Shaping a minibinder for a Desulfovibrionales ABC transporter

The target was an ABC transporter from Desulfovibrionales, possibly just one domain of it: MRSFLCFFALVCLAACSTTSQHKPGDFQAPVQRGLEENSTIERPFQVNDPWEGFNRNMYHFNAQLDRYVYLPVVRVYEQVLPDSVQKGISNIFNNLKEIPIFVNSVLQGKAKKASVSLGRFIFNTTIGLGGIMDVLGNGGIPQENEDFGQTLGFWGVPPGPYLVLPVFGPSNMRDTAGLVPNAAMTLNPADFVFDGLSWTVRSSASLGVYAVWAVDARHQIKFRYYETGSPFEYQLVRFLYMKKRELDIAK

The starting point was a helical minibinder of 63 residues: MSLEEVLKEFKKFLKENNKDPLYEEVLKEVELYLKNIDEFSEEEKEDFKEFFKLMFEYFKKRR

Predicted complex (target, then binder):
Amino acid sequence: MRSFLCFFALVCLAACSTTSQHKPGDFQAPVQRGLEENSTIERPFQVNDPWEGFNRNMYHFNAQLDRYVYLPVVRVYEQVLPDSVQKGISNIFNNLKEIPIFVNSVLQGKAKKASVSLGRFIFNTTIGLGGIMDVLGNGGIPQENEDFGQTLGFWGVPPGPYLVLPVFGPSNMRDTAGLVPNAAMTLNPADFVFDGLSWTVRSSASLGVYAVWAVDARHQIKFRYYETGSPFEYQLVRFLYMKKRELDIAK
Amino acid sequence: MSLEEVLKEFKKFLKENNKDPLYEEVLKEVELYLKNIDEFSEEEKEDFKEFFKLMFEYFKKRR
């Protein structure tokens, strides 16, 4: 539990020291600087980032998207719904994540994680009323952390170049390639539920669910772009992402 | 403060709170920078000082 949520929470907490990003009037990104210079000295904080120019532009695009669209929508969601409803929604979507967590745990041969994920899914779906309540989490059994990017890494696929994705944020080539299979592990079971509805109701319900899912996903993430105010935030986030993914694979 | 002093204080902090694998990874990086400190130009030392101050503040708040 602590490793994932603590990482995202700590990024958000570090960002609280940068209130200057939220000054009245204009959105102003801090001036960003590179650490790399014309030097032959090996630098231990280096990350394989051949597309740094693109990644910095995408980082800025995500900050703009967050400021003008994504976070305002999340803020309305947080104000319109009671906290208990927000928690229930988060629990339902997190319960769906047990499916790819289980599959990826099996693919990595991690029997303990697979058993925990299966048990969490069964109990939280049944006793937890379809996932509304995180019964096992409240009982001290937190959700495991697995995805297909980690499975690829466990199988020996190197991370490849660092990549900042539009909307999704920090990633790398391996983890980006892992997004599609991981999403398929989650979305196929969800589509099974919707197939029992009429075509008109199914289409409208699917759009509504995916919209709420996107809002809930951002609601759960405390990270804020440019909240540190530092010219070196890009390098900090890049380093922390790549190291966290390395550690996640080794667990 | 100099880069060397920042790195030494950060190293001390990381060792005192060494219960998280991320702290171990960062400690390795801090020690490597300390080992190579004489090979950096003054401009590089200033940039690294600011970066390690940022990292140090991040880990202090993480605690």

The site had two parts. Target loops supplied Leu35, Ile41, Arg43, Pro44, Phe45 and Phe232, while a helical stretch supplied Leu236, Phe239, Leu240, Lys243 and Leu247. The binder lay across both with its second and third helices. Every complex was modeled, and every binding outcome is a prediction rather than a measurement. Each design was compared with the parent, meaning the best design up to that point.

We begin with E29F. The binder's Glu29 lay against target Pro44, Phe45 and Phe239 and hydrogen-bonded to the backbone of Phe45. Grafting this swap onto the parent loosened its predicted grip, and the model could no longer place the binder with confidence. A phenyl ring cannot make that hydrogen bond and may have been too bulky.

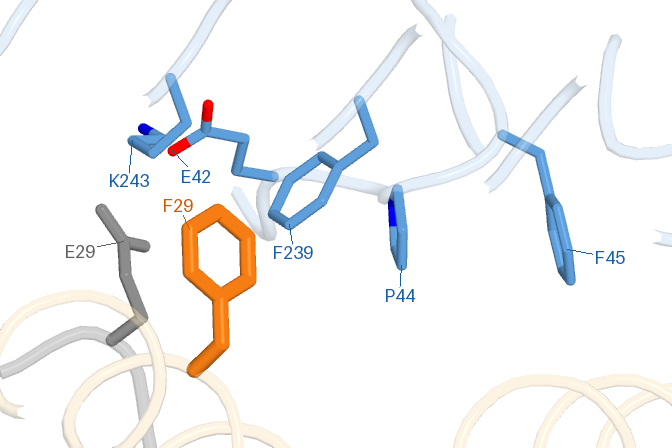
E29F near target Pro44, Phe45 and Phe239, with the old side chain gray, the new one orange and target residues blue. The close-ups each come from a single predicted structure, whose polar contacts are dashed; a bond that most other predictions lack is treated as absent in the text.

Next came R62P, near the binder's tail, where Arg62 had no lasting contact with the target. What this variant did to predicted binding was improve it, and it became the parent. Proline made no lasting contact either, but the pose shifted and binder Glu44 came against target Ser39. The contacts do not really explain the gain.

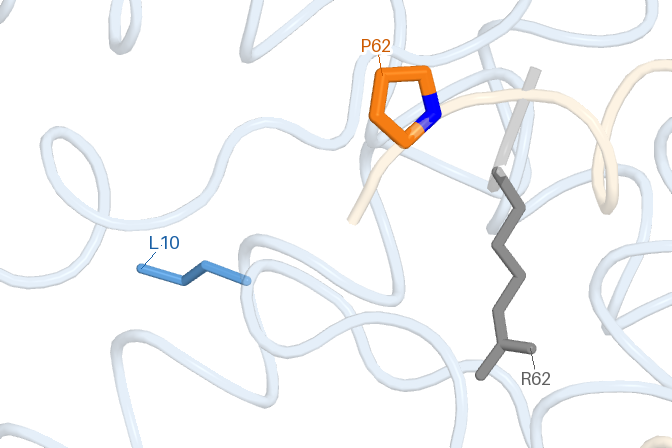
R62P, shown with target Leu10.

L22A changed a second-helix leucine that rested on target Leu247. Following this swap, the binder was expected to hold far less tightly. Alanine hardly reached Leu247, neighboring Pro21 lost it too, and binder Glu44 left target Ser39. This end of the interface probably needed a longer nonpolar side chain.

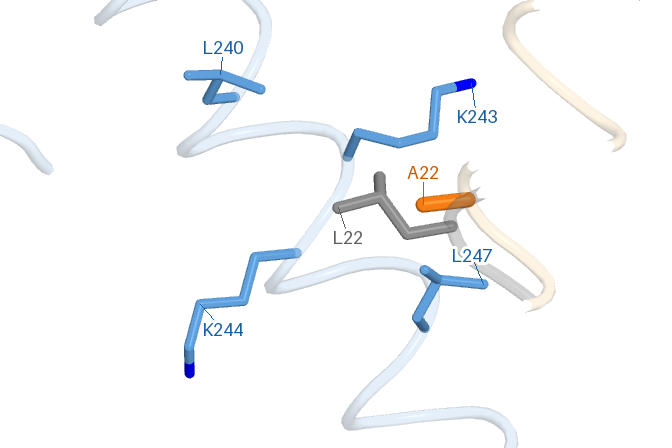
L22A beside target Leu240, Lys243, Lys244 and Leu247.

One design combined E29P, M55A and F56Q. In the parent, Glu29 touched target Phe45, Met55 sat against Phe45, Leu236 and Phe239, and Phe56 had no regular partner on the target. Incorporating all three sharply reduced predicted affinity and left no reliable pose. Proline can disrupt a helix and alanine can leave a cavity, but this design could not apportion the blame.

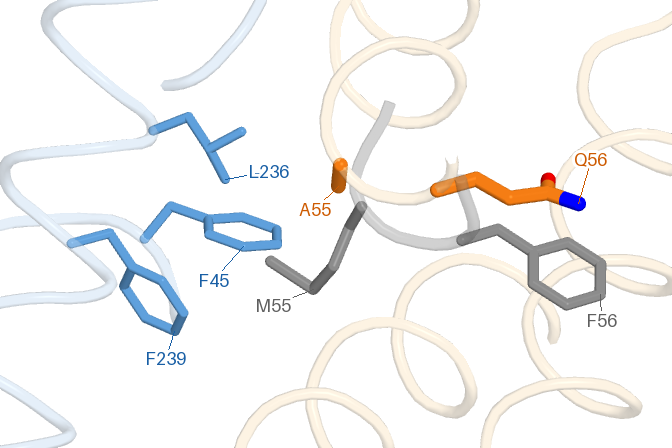
M55A and F56Q with target Phe45, Leu236 and Phe239.

E43K reversed a charge on the binder's third helix, where Glu43 made no persistent target contact. The swap left the modeled grip essentially unchanged, and the parent stayed. Lysine found no partner either, which probably explains the indifference.

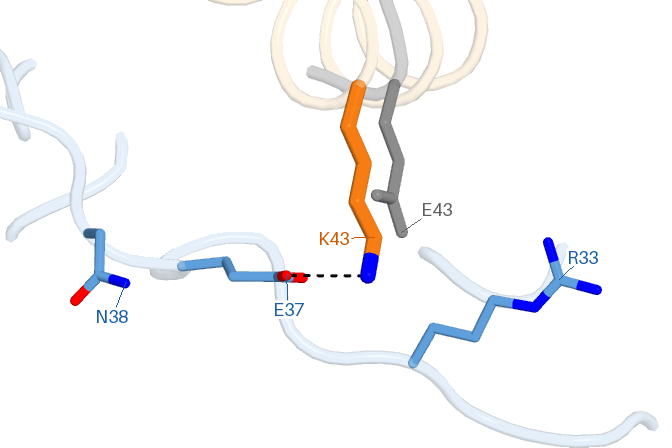
E43K with target Arg33, Glu37 and Asn38.

Then M55A was made alone, at the binder methionine that met target Phe45, Leu236 and Phe239. Its effect on predicted binding was a large reduction, again without a trustworthy pose. Methionine likely filled a hydrophobic space between the target's loop and helix that a methyl group could not. This swap alone could have accounted for the earlier triple's loss.

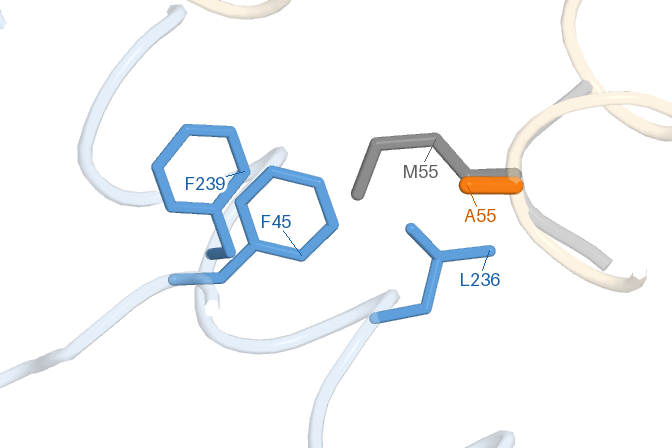
M55A facing target Phe45, Leu236 and Phe239.

Another design brought together L22M, E24R and F48Y. Binder Leu22 touched target Leu247, Glu24 had no consistent contact, and Phe48 rested on target Leu35. With these swaps the binder was predicted to hold more tightly, and all three passed into the new parent. Met22 reached Lys243 and Lys244 as well as Leu247, while Arg24 remained unengaged. Tyr48 kept Leu35 and added packing and a hydrogen bond with target Arg43. Elsewhere, binder Glu29 regained Phe239 and Glu44 lost Ser39. Either broadened side chain might have helped, but no single swap could be credited.

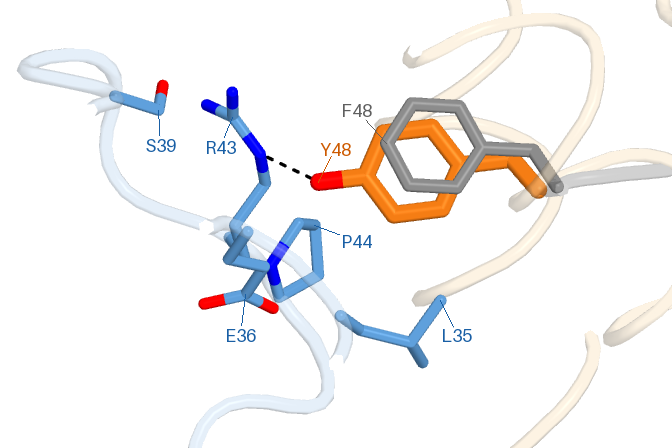
F48Y among target Leu35, Glu36, Arg43 and Pro44.

Y48F removed the hydroxyl from the binder tyrosine that touched target Leu35 and bonded to Arg43. Incorporating it did not appreciably alter computed affinity, and the parent kept its tyrosine. Phenylalanine retained only Leu35. The bond to Arg43 was apparently worth little, suggesting that the previous gain owed more to the other two swaps.

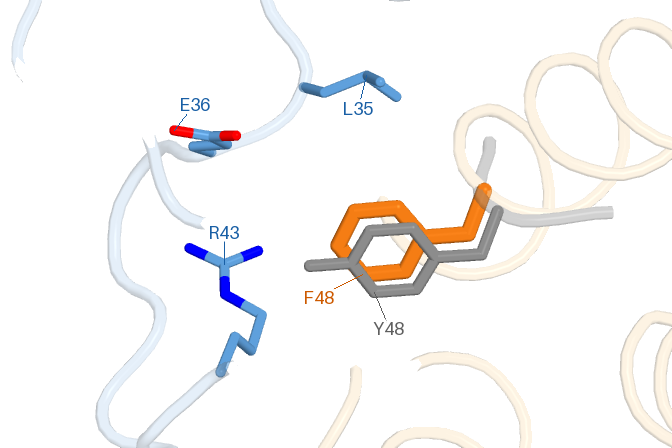
Y48F with target Leu35, Glu36 and Arg43.

M22E, F40D and Y48E introduced three acids together. Binder Met22 had covered target Lys243, Lys244 and Leu247, Phe40 had touched Ile41, and Tyr48 had met Leu35 and Arg43. Grafting on this set greatly loosened the predicted grip. Asp40 formed a salt bridge with Arg43, but Glu22 kept only Leu247, Glu48 merely grazed its partners, and binder Phe51 lost target Phe45. One salt bridge seemingly could not repay so much lost packing, though the individual costs were unresolved.

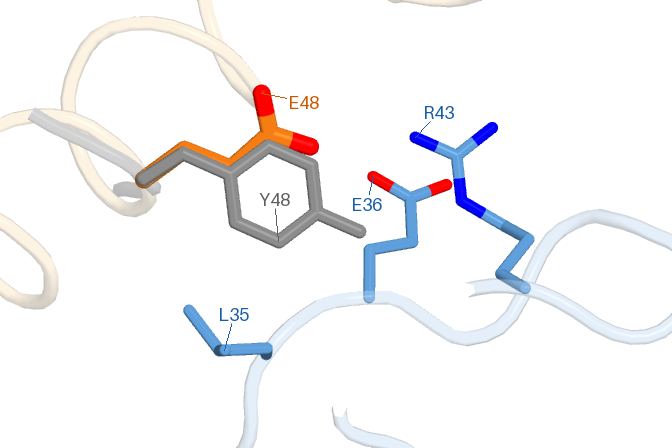
Y48E with target Leu35, Glu36 and Arg43.

E29V returned to the binder glutamate lying on target Pro44, Phe45 and Phe239. What this variant did to modeled binding was reduce it steeply. Valine touched the same three residues, and binder Glu44 picked up target Glu36, so the contacts offer little explanation. Valine lacks a polar tip and is a poorer helix former, and either could have mattered.

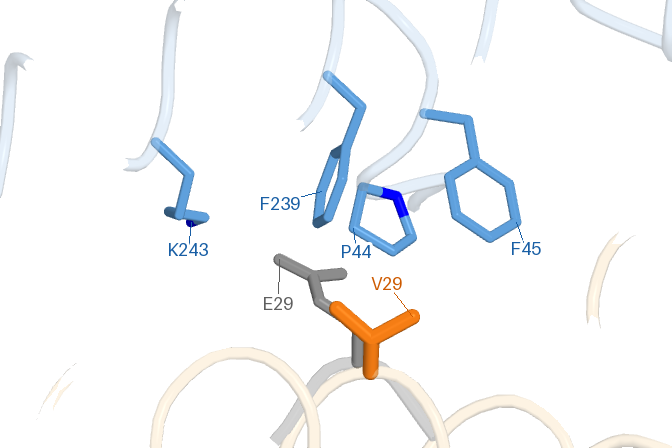
E29V with target Pro44, Phe45, Phe239 and Lys243.

V26W enlarged a binder valine that touched target Phe239. Following the swap, the binder was expected to bind much less tightly. Tryptophan still met Phe239, but binder Met55 lost target Phe45 and binder Phe59 lost target Leu240. The large ring may have wedged the third helix away from its partners.

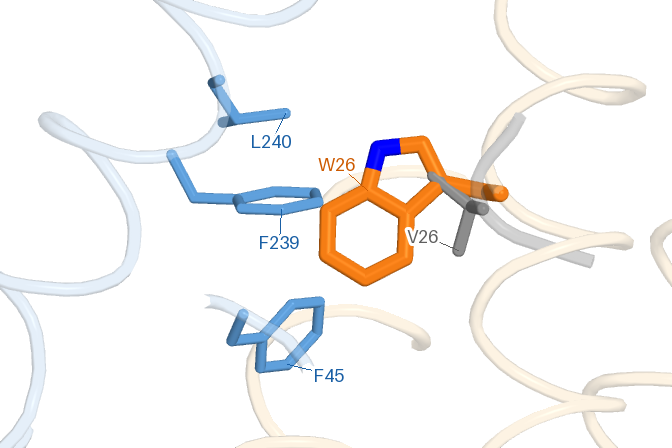
V26W beside target Phe45, Phe239 and Leu240.

E29Y offered a ring with a polar tip in place of the glutamate against target Pro44, Phe45 and Phe239. Incorporating it cut predicted affinity severely. Tyrosine kept Pro44 and Phe239, gave up Phe45 and hydrogen-bonded to Lys243. Binder Leu32 gained target Ile41 and Glu42, and binder Lys61 paired with target Glu227. However, binder Pro21 lost Leu247, Val26 lost Phe239, and Tyr48 lost its bond to Arg43. With rings and valine all faring worse, the position seemed to suit a slender, flexible, polar side chain.

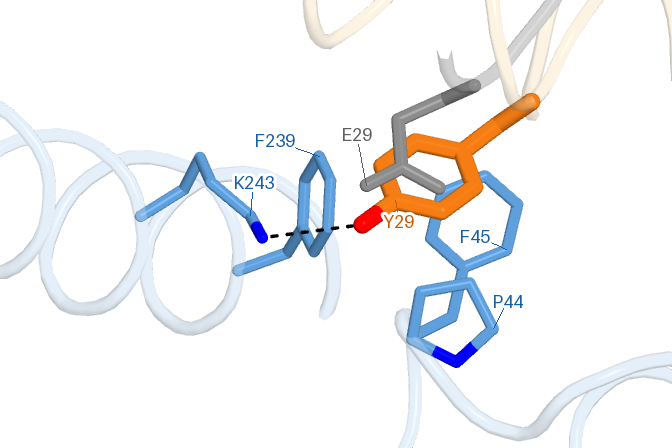
E29Y with target Pro44, Phe45, Phe239 and Lys243.

E50Y replaced a third-helix glutamate lying against target Phe232. This swap weakened the computed grip. Tyrosine touched the same residue and gained no other, so pairing two aromatic rings brought no evident benefit. The contacts leave the loss unexplained.

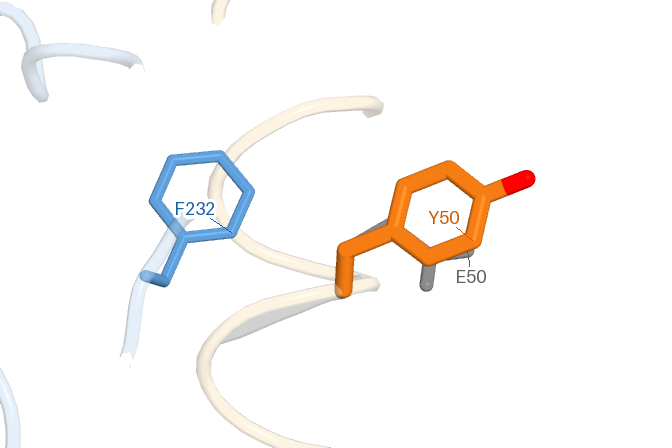
E50Y next to target Phe232.

F59W enlarged the binder ring that rested on target Leu240. The predicted effect on binding was a large drop. Tryptophan kept Leu240, and binder Arg63 even gained a salt bridge with target Glu227. Those contacts do not account for the result, although the bigger ring may have fitted poorly.

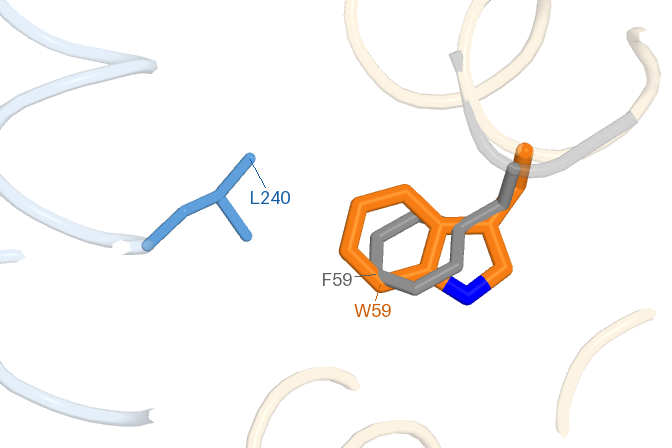
F59W next to target Leu240.

E25Y changed a binder glutamate that leaned on target Lys243 and Leu247 and formed a salt bridge with the lysine. Afterward, the binder was expected to bind less tightly. Tyrosine met Phe239 and Lys243 and hydrogen-bonded to both Lys243 and the Pro44 backbone. But the salt bridge and the Leu247 contact were gone, and binder Glu29 lost Phe239. The charge pair was probably worth more than its replacements.

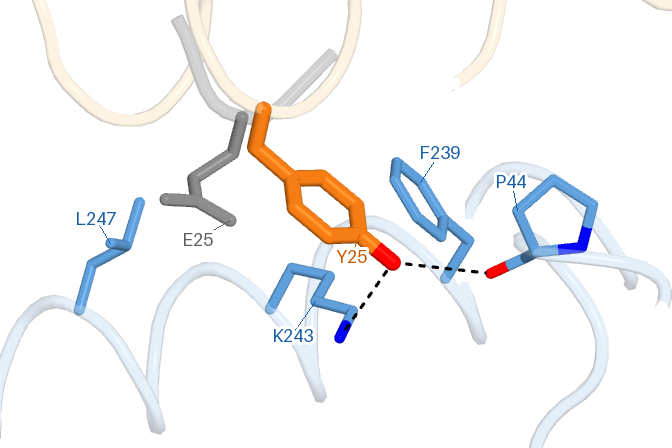
E25Y among target Pro44, Phe239, Lys243 and Leu247.

F40Y added a hydroxyl to the binder's loop phenylalanine, which touched target Ile41. Incorporating it boosted predicted affinity greatly, and this design became the parent. Tyr40 now lay against Arg43. Binder Met22 gained target Leu240, Leu32 gained Glu42, and Asn36 hydrogen-bonded to the Glu42 backbone. Meanwhile, binder Val26 lost Phe239, Tyr33 lost Phe45, and Tyr48 lost its bond to Arg43. Tyrosine rings often pack well along arginine, and the gain may have come from that and a better seating against the target loop.

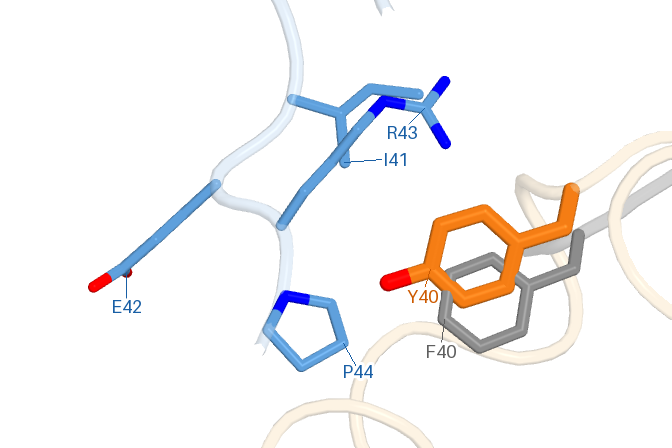
F40Y with target Ile41, Glu42, Arg43 and Pro44.

That design was the best overall, carrying L22M, E24R, F40Y, F48Y and R62P. It had a confidently modeled interface and was predicted to bind far better than the start: MSLEEVLKEFKKFLKENNKDPMYREVLKEVELYLKNIDEYSEEEKEDYKEFFKLMFEYFKKPR

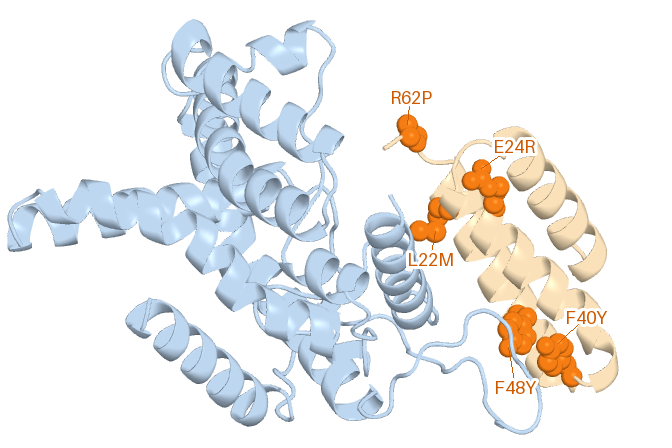
The whole final complex, with the target pale blue, the binder pale orange and side chains that differ from the start as orange spheres.

So what did this target want? The predictions favored a hydrophobic center, with binder Met55 against target Phe45, Leu236 and Phe239. Binder Phe51, Phe52, Leu54 and Tyr58 completed that surface, though they were never varied. At one end, the predictions favored a long nonpolar side chain at binder position 22, over target Leu247, and Glu25 paired with target Lys243. Toward the other, they favored Glu29 by the target's Phe45 backbone, Tyr40 against target Arg43, and either phenylalanine or tyrosine at binder position 48, over target Leu35. Proline was preferred at binder position 62, for unclear reasons.

The predictions argued against shrinking binder positions 22 or 55, putting tryptophan at 26 or 59, replacing the glutamates at 25, 29 or 50 with rings, using valine at 29, or trading several packing residues for acids. A new hydrogen bond or salt bridge was not, by itself, a sign of a better design.